Designing an antibody against a RelE/ParE family toxin

The target is a type II toxin-antitoxin system RelE/ParE family toxin from Bryobacterales.

Target sequence: MTRKVAYQGAVFAIAFAREQCGAYPGCEFFDGLAQLDKAKLMALFRIAGDHGKFFNPEKFGDLRGGLFEFKSFHIRMPFAYAKNERGLILITHGFIKKKAKTPKEEIARAWRIYEEDQAQTKLTIVGKTKR

Starting antibody Fv, with heavy (HC) and light (LC) chains each numbered sequentially: VH: QVQLQESGPGLVKPSQTLSLTCTVSGYSGNTPDNWNWIRQHPGKGLEWIGYISDSGRTNYNPSLKSRVTISRDTSKNQFSLKLSSVTAADTAVYYCARQFFYLDYWGQGTLVTVSS VL: DVVMTQSPLSLPVTLGQPASISCRSSQSLLEEDVPPLLEWFQQRPGQSPRLLIYGGSNRASGVPDRFSGSGSGTDFTLKISRVEAEDVGVYYCYQTRYEPYTFGQGTKLEIK

In silico complex, binder last:
């Protein structure tokens, strides 16, 4: 089983977490974005992948407990560091921030996806991302 | 290396459906890609038709949206174009192309002529 | 739709001389913190298009360094520092900032 890699950075690979059923909710969300929104998120993936630092609260959020998020306008993509693989950041899913939407439900969803991914010991990265 | 190859009939009658398949080889499925159809009219240059993403989401040029269906068969590493109700204006070379942010791999192209 | 206007449409060039192709978009492709969503393609006679430049200025893998891209906003330029016989073909700019994605009309480069 092969991981879906959004960006291979100098310090971290940025990849999408896989649910136990075989779905990649972060990748499915990313695929549905307009090209400009993808490009803006890719710029954030490059910062995280190449430097491993997050200090701009307009671009990166701390959701506590080792969960973080990429932020672009209304788009949010939660992520966490993989426990079992060095140099790997896992994006769990994406959502559109709305006033009525509870952050607790999105945090719970992120941790469920993360734990399902981390239980799958056969996931591998096959080669490098072009460009 | 990723390779793409178009296949399908080179001649289609007016009012019928143009149907093409792109076969993808050398692809590991390790990036979030869009699978595009692009056509080139004689003397008019290139026109983006649309794409289907790895997750099955489609995006079509509004000028063709009412007539276009792009679909995937992931078990065969293929994606397909159907263009309905064709006219002579649909005569073109049809290309499939991979997009990971950029259109970096193209098929060889296949000429489809619409003629009675 | 965003209109991509190329200039010139026909470009005869002497071997070894520079060539310059302009592409103007009807809307700005400039965005904070991202490269312009603009690509350049080369189509040699009888071949499919080949990616030359992405992000306005970055050469694709395997593209000779005599090709360069520049510009931002609405105005973009592809330059060939020394034209070779193998550079004959049609060159296209292409934007993906706005849907539908659109190509320029093409510039046919020929050797005088």

All structures and effects described here are computed predictions, and none has been confirmed by experiment.

Problem: What happens with V to I at LC position 34 and R to L at LC position 97?

Solution: Predicted binding is essentially unchanged, and the starting design stays. LC I34 rests against target A39 and K40 as valine did, while LC L97 keeps arginine's contact with target L36. That contact apparently needs no positive charge.

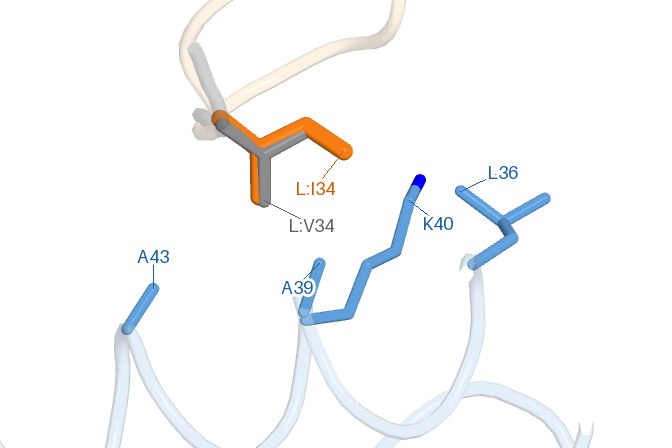
V to I at LC position 34, with the old side chain gray, the new one orange, and target L36, A39, K40 and A43 blue. Dashes in these pictures mark polar contacts in a single prediction; the text goes by what most predictions agree on, which may be fewer bonds.

Problem: What about E to G at LC position 31 with T to D at LC position 96?

Solution: The pair is predicted to be very harmful and is dropped. The antibody cannot be placed reliably, so the new contacts are unknown. Glycine cannot make LC E31's salt bridge to target K40, and aspartate puts a charge where LC T96 lay against target Q35. Either could be responsible.

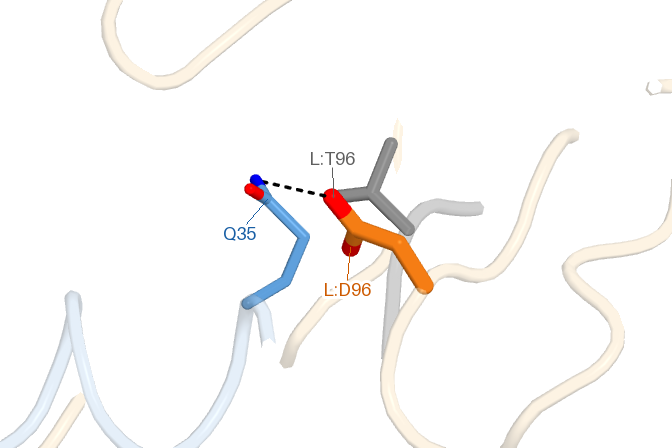
T to D at LC position 96, beside target Q35.

Problem: How do P to D at HC position 32 and Y to W at LC position 101 fare?

Solution: This design scores far below the start and is discarded. Its modelled position is uncertain. HC P32 sat against target F16 and F30, an aromatic patch probably unsuited to aspartate, though a bulky tryptophan near target Q35 may also contribute.

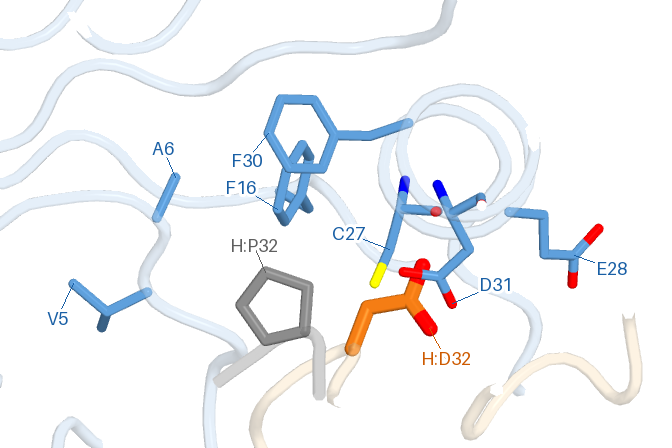
P to D at HC position 32, overlaid on the earlier design's pose, near target F16, F30 and D31.

Problem: What follows from R to Y at HC position 57 and R to H at LC position 97?

Solution: Predicted binding is improved, making this the best design so far. HC Y57 gives up arginine's hydrogen bond to the target E28 backbone but lies across target D31 as well as G32. LC H97 still touches target L36. A flat ring may suit the surface around a glycine, but neither change can be credited alone.

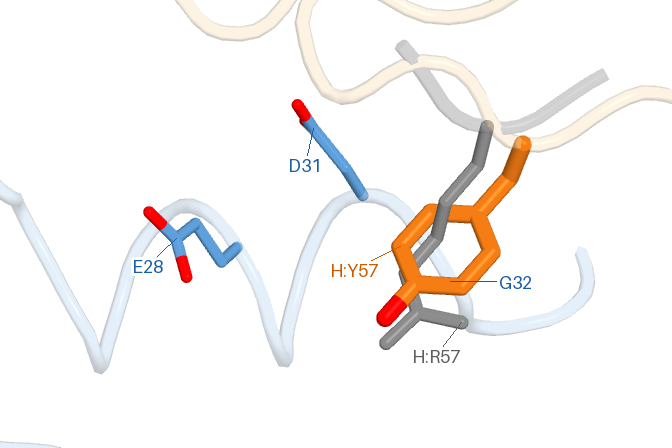
R to Y at HC position 57, with target E28, D31 and G32.

Problem: What does Y to V at HC position 57 do?

Solution: It is expected to hurt, so tyrosine stays. Valine touches target G32 but no longer D31, and HC S55 loses a hydrogen bond to that aspartate. The ring's greater reach seems to matter.

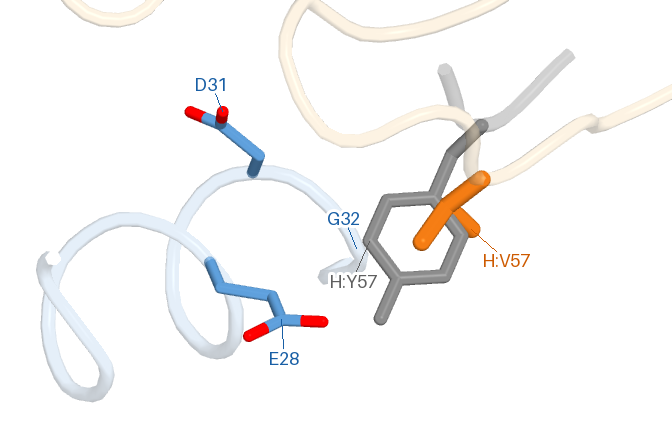
Y to V at HC position 57, with target E28, D31 and G32.

Problem: What if N to K at HC position 34 accompanies Y to R at HC position 57?

Solution: Predicted binding is greatly reduced, and neither change is kept. HC K34 gains hydrogen bonds to target Q35 and the backbone of D31 and L33, but sits close to the positive charge of target K38. HC R57 loses the ring's contact with target D31, and HC N30 loses its backbone bond to target V5. Charge repulsion plausibly adds to the cost of removing tyrosine.

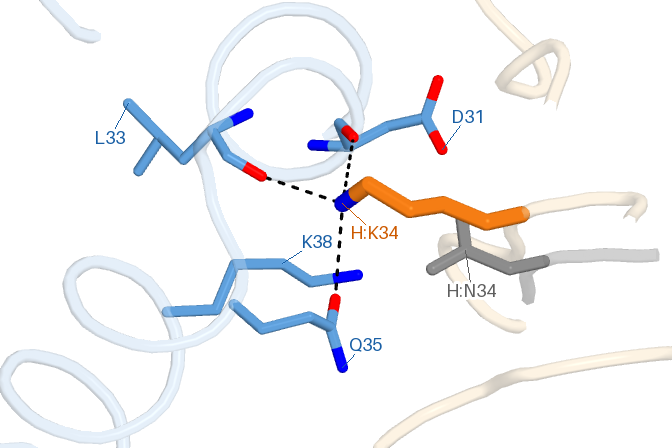
N to K at HC position 34, among target D31, L33, Q35 and K38.

Problem: What comes of N to Y at HC position 30 plus T to N at LC position 96?

Solution: The predicted effect is negative, and both are set aside. HC Y30 keeps the backbone bond to target V5 and reaches V126, but LC N96 only grazes target Q35, and HC G29 loses its backbone hydrogen bond to target K4. The losses may outweigh the added contacts.

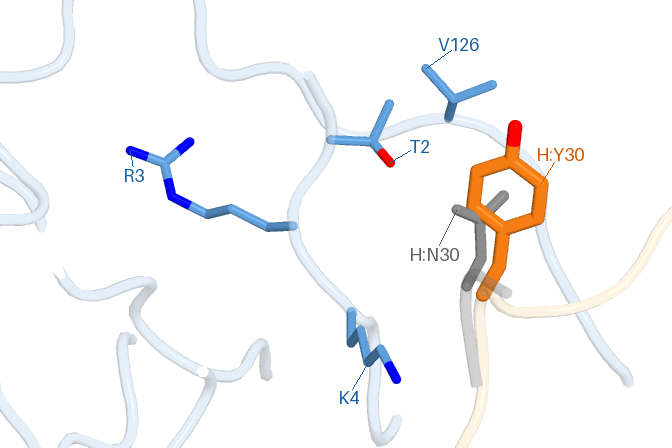
N to Y at HC position 30, near target T2, R3, K4 and V126.

Problem: How does Y to E at LC position 101 compare?

Solution: It is predicted to be helpful and is carried forward. Tyrosine simply leaned on target Q35, whereas glutamate hydrogen-bonds to it, and HC Q99 now does too. The target's glutamine amide can both donate and accept hydrogen bonds, which may explain the preference for these polar partners.

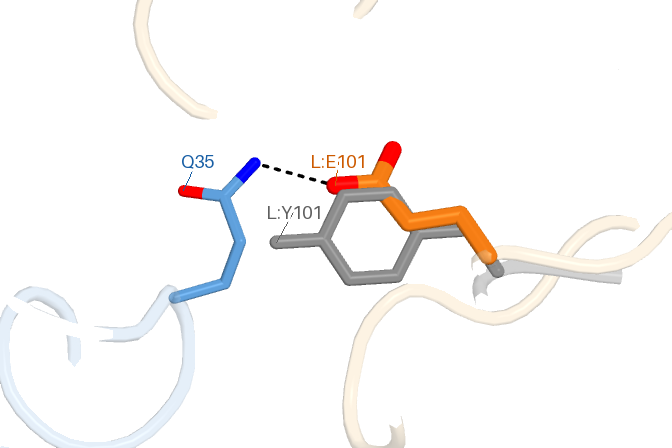
Y to E at LC position 101, beside target Q35.

Problem: What about E to D at LC position 31 with E to T at LC position 99?

Solution: The pair is predicted to be harmless but offers no clear gain, so it is not adopted. The shorter LC D31 still forms the salt bridge to target K40. LC E99 only brushed target A34, so threonine has little contact to lose.

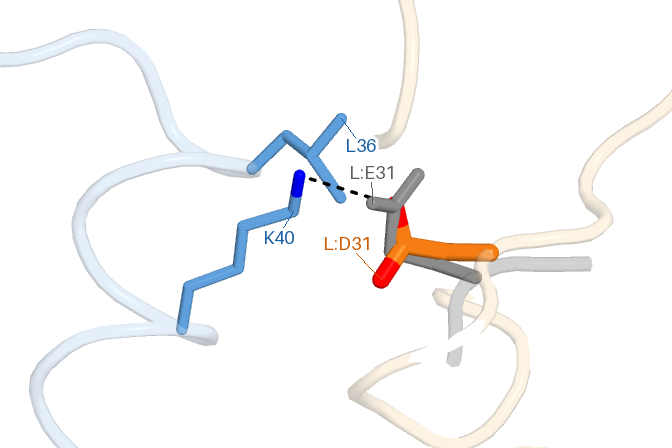
E to D at LC position 31, with target L36 and K40.

Problem: What is the effect of N to D at HC position 30 and E to I at LC position 101?

Solution: This design scores below the best design so far and is dropped. HC D30 retains the backbone bond to target V5 but loses touch with V126. Isoleucine's side chain cannot hydrogen-bond, and target Q35 loses its bonds to both LC position 101 and HC Q99, a likely part of the cost.

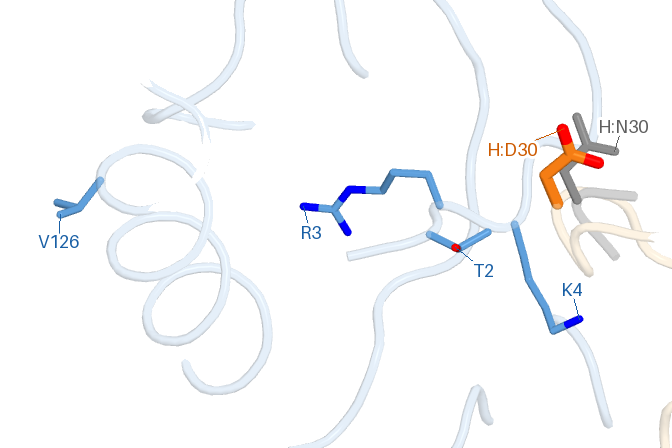
N to D at HC position 30, near target T2, R3, K4 and V126.

Problem: What if L to F at LC position 37 is paired with E to I at LC position 101?

Solution: Together they are expected to hurt badly, and neither is kept. The same two bonds to target Q35 vanish. In addition, LC F37 touches only target A39, where leucine also met Q35 and L36. The steeper fall than in the previous design suggests that the ring fits this helix poorly.

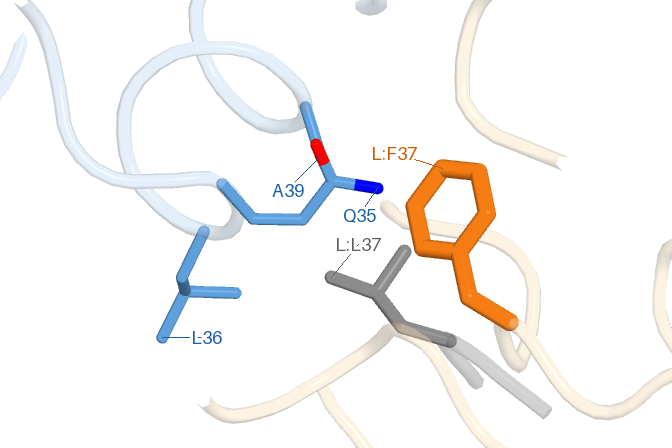
L to F at LC position 37, with target Q35, L36 and A39.

Problem: How do S to W at HC position 28 and Y to R at HC position 51 fare?

Solution: Predicted binding is reduced, so both are left behind. HC position 28 makes no lasting target contact with either side chain. HC R51 presses on target Q35, which loses its hydrogen bonds to HC Q99 and LC E101. Arginine probably disturbs that arrangement.

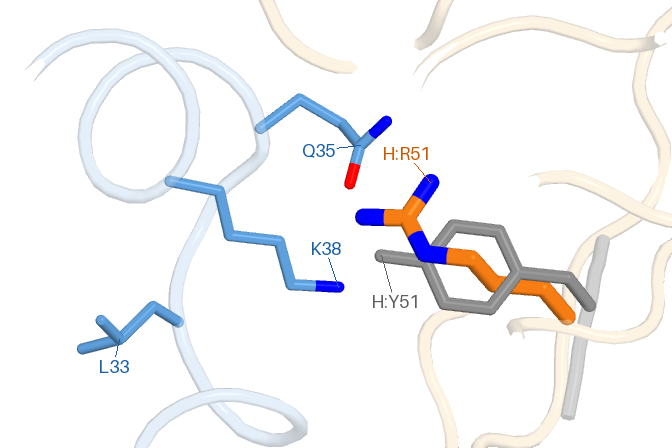
Y to R at HC position 51, near target L33, Q35 and K38.

Problem: What happens with F to E at HC position 101 and Y to R at HC position 102?

Solution: This design scores above the best design so far and replaces it. HC E101 gives up phenylalanine's contacts with target F30 and K38, keeps M42, and forms a salt bridge with target R46. HC P32 also regains contact with target F16. The charge pair is a plausible cause, although HC R102, which has no stable target contact, could act indirectly.

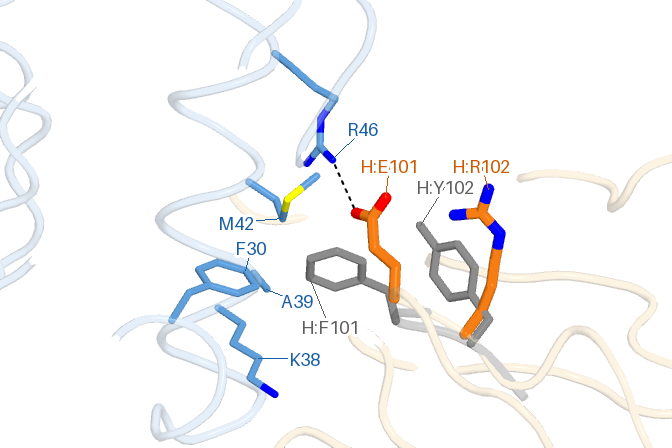
F to E at HC position 101 and Y to R at HC position 102, with target F30, K38, M42 and R46.

Problem: What does E to D at LC position 31 do on its own?

Solution: Predicted binding is about the same, and glutamate stays. Aspartate no longer lies against target L36 but preserves the salt bridge to K40, suggesting that charge matters more than length here.

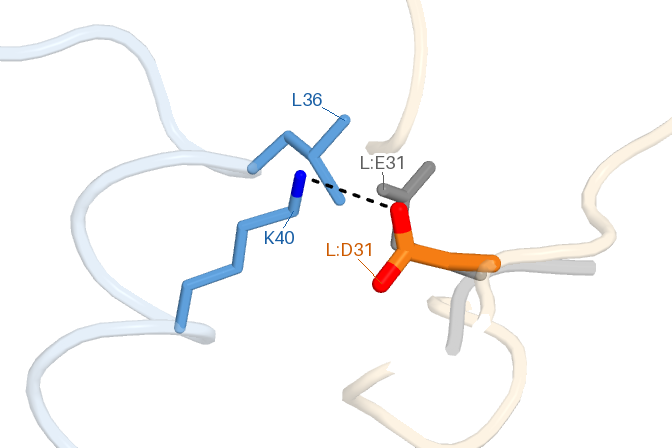
E to D at LC position 31, beside target L36 and K40.

Problem: What follows from S to Q at HC position 53?

Solution: The predicted effect is negative, so serine stays. Glutamine keeps the contact with target D31 and adds a hydrogen bond to its backbone, while HC N30 gains bonds to the backbone of target T2 and R3. These contacts do not explain the decline.

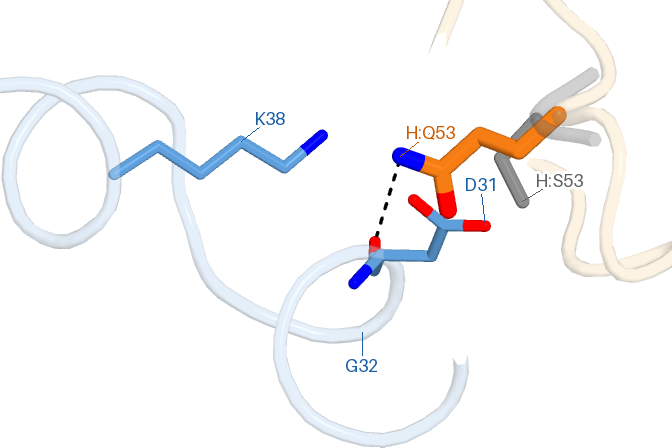
S to Q at HC position 53, near target D31, G32 and K38.

The best design overall carries HC Y57, E101 and R102 with LC H97 and E101. It scores far above the start, and its interface is predicted with confidence.

Final sequence: VH: QVQLQESGPGLVKPSQTLSLTCTVSGYSGNTPDNWNWIRQHPGKGLEWIGYISDSGYTNYNPSLKSRVTISRDTSKNQFSLKLSSVTAADTAVYYCARQFERLDYWGQGTLVTVSS VL: DVVMTQSPLSLPVTLGQPASISCRSSQSLLEEDVPPLLEWFQQRPGQSPRLLIYGGSNRASGVPDRFSGSGSGTDFTLKISRVEAEDVGVYYCYQTHYEPETFGQGTKLEIK

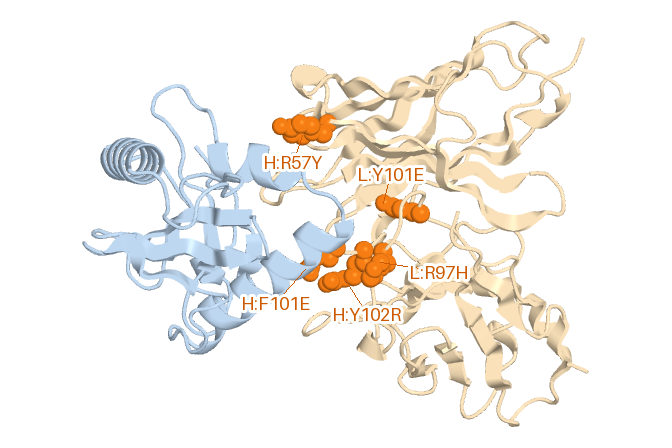
The final complex, with the target pale blue, the antibody pale orange, and side chains that differ from the start as orange spheres.

The predictions favor a binder that offers target Q35 hydrogen-bonding partners, here LC E101 and HC Q99. They also favor acids opposite two of the target's positive charges: HC E101 for R46, and glutamate or aspartate at LC position 31 for K40. Around these, the preferred fit has HC P32 against target F16 and F30, LC L37 against target L36 and A39, and HC Y57 over target D31 and G32, with small serines at HC positions 53 and 55. LC positions 34 and 97 tolerate some variety.

The predictions argue against valine at HC position 57 and glutamine at HC position 53. With less certainty, since those changes came in pairs, they also discourage a charge at the target's aromatic patch, a lysine beside target K38, a ring at LC position 37, removing the acid facing target K40, and breaking the hydrogen bonds to target Q35.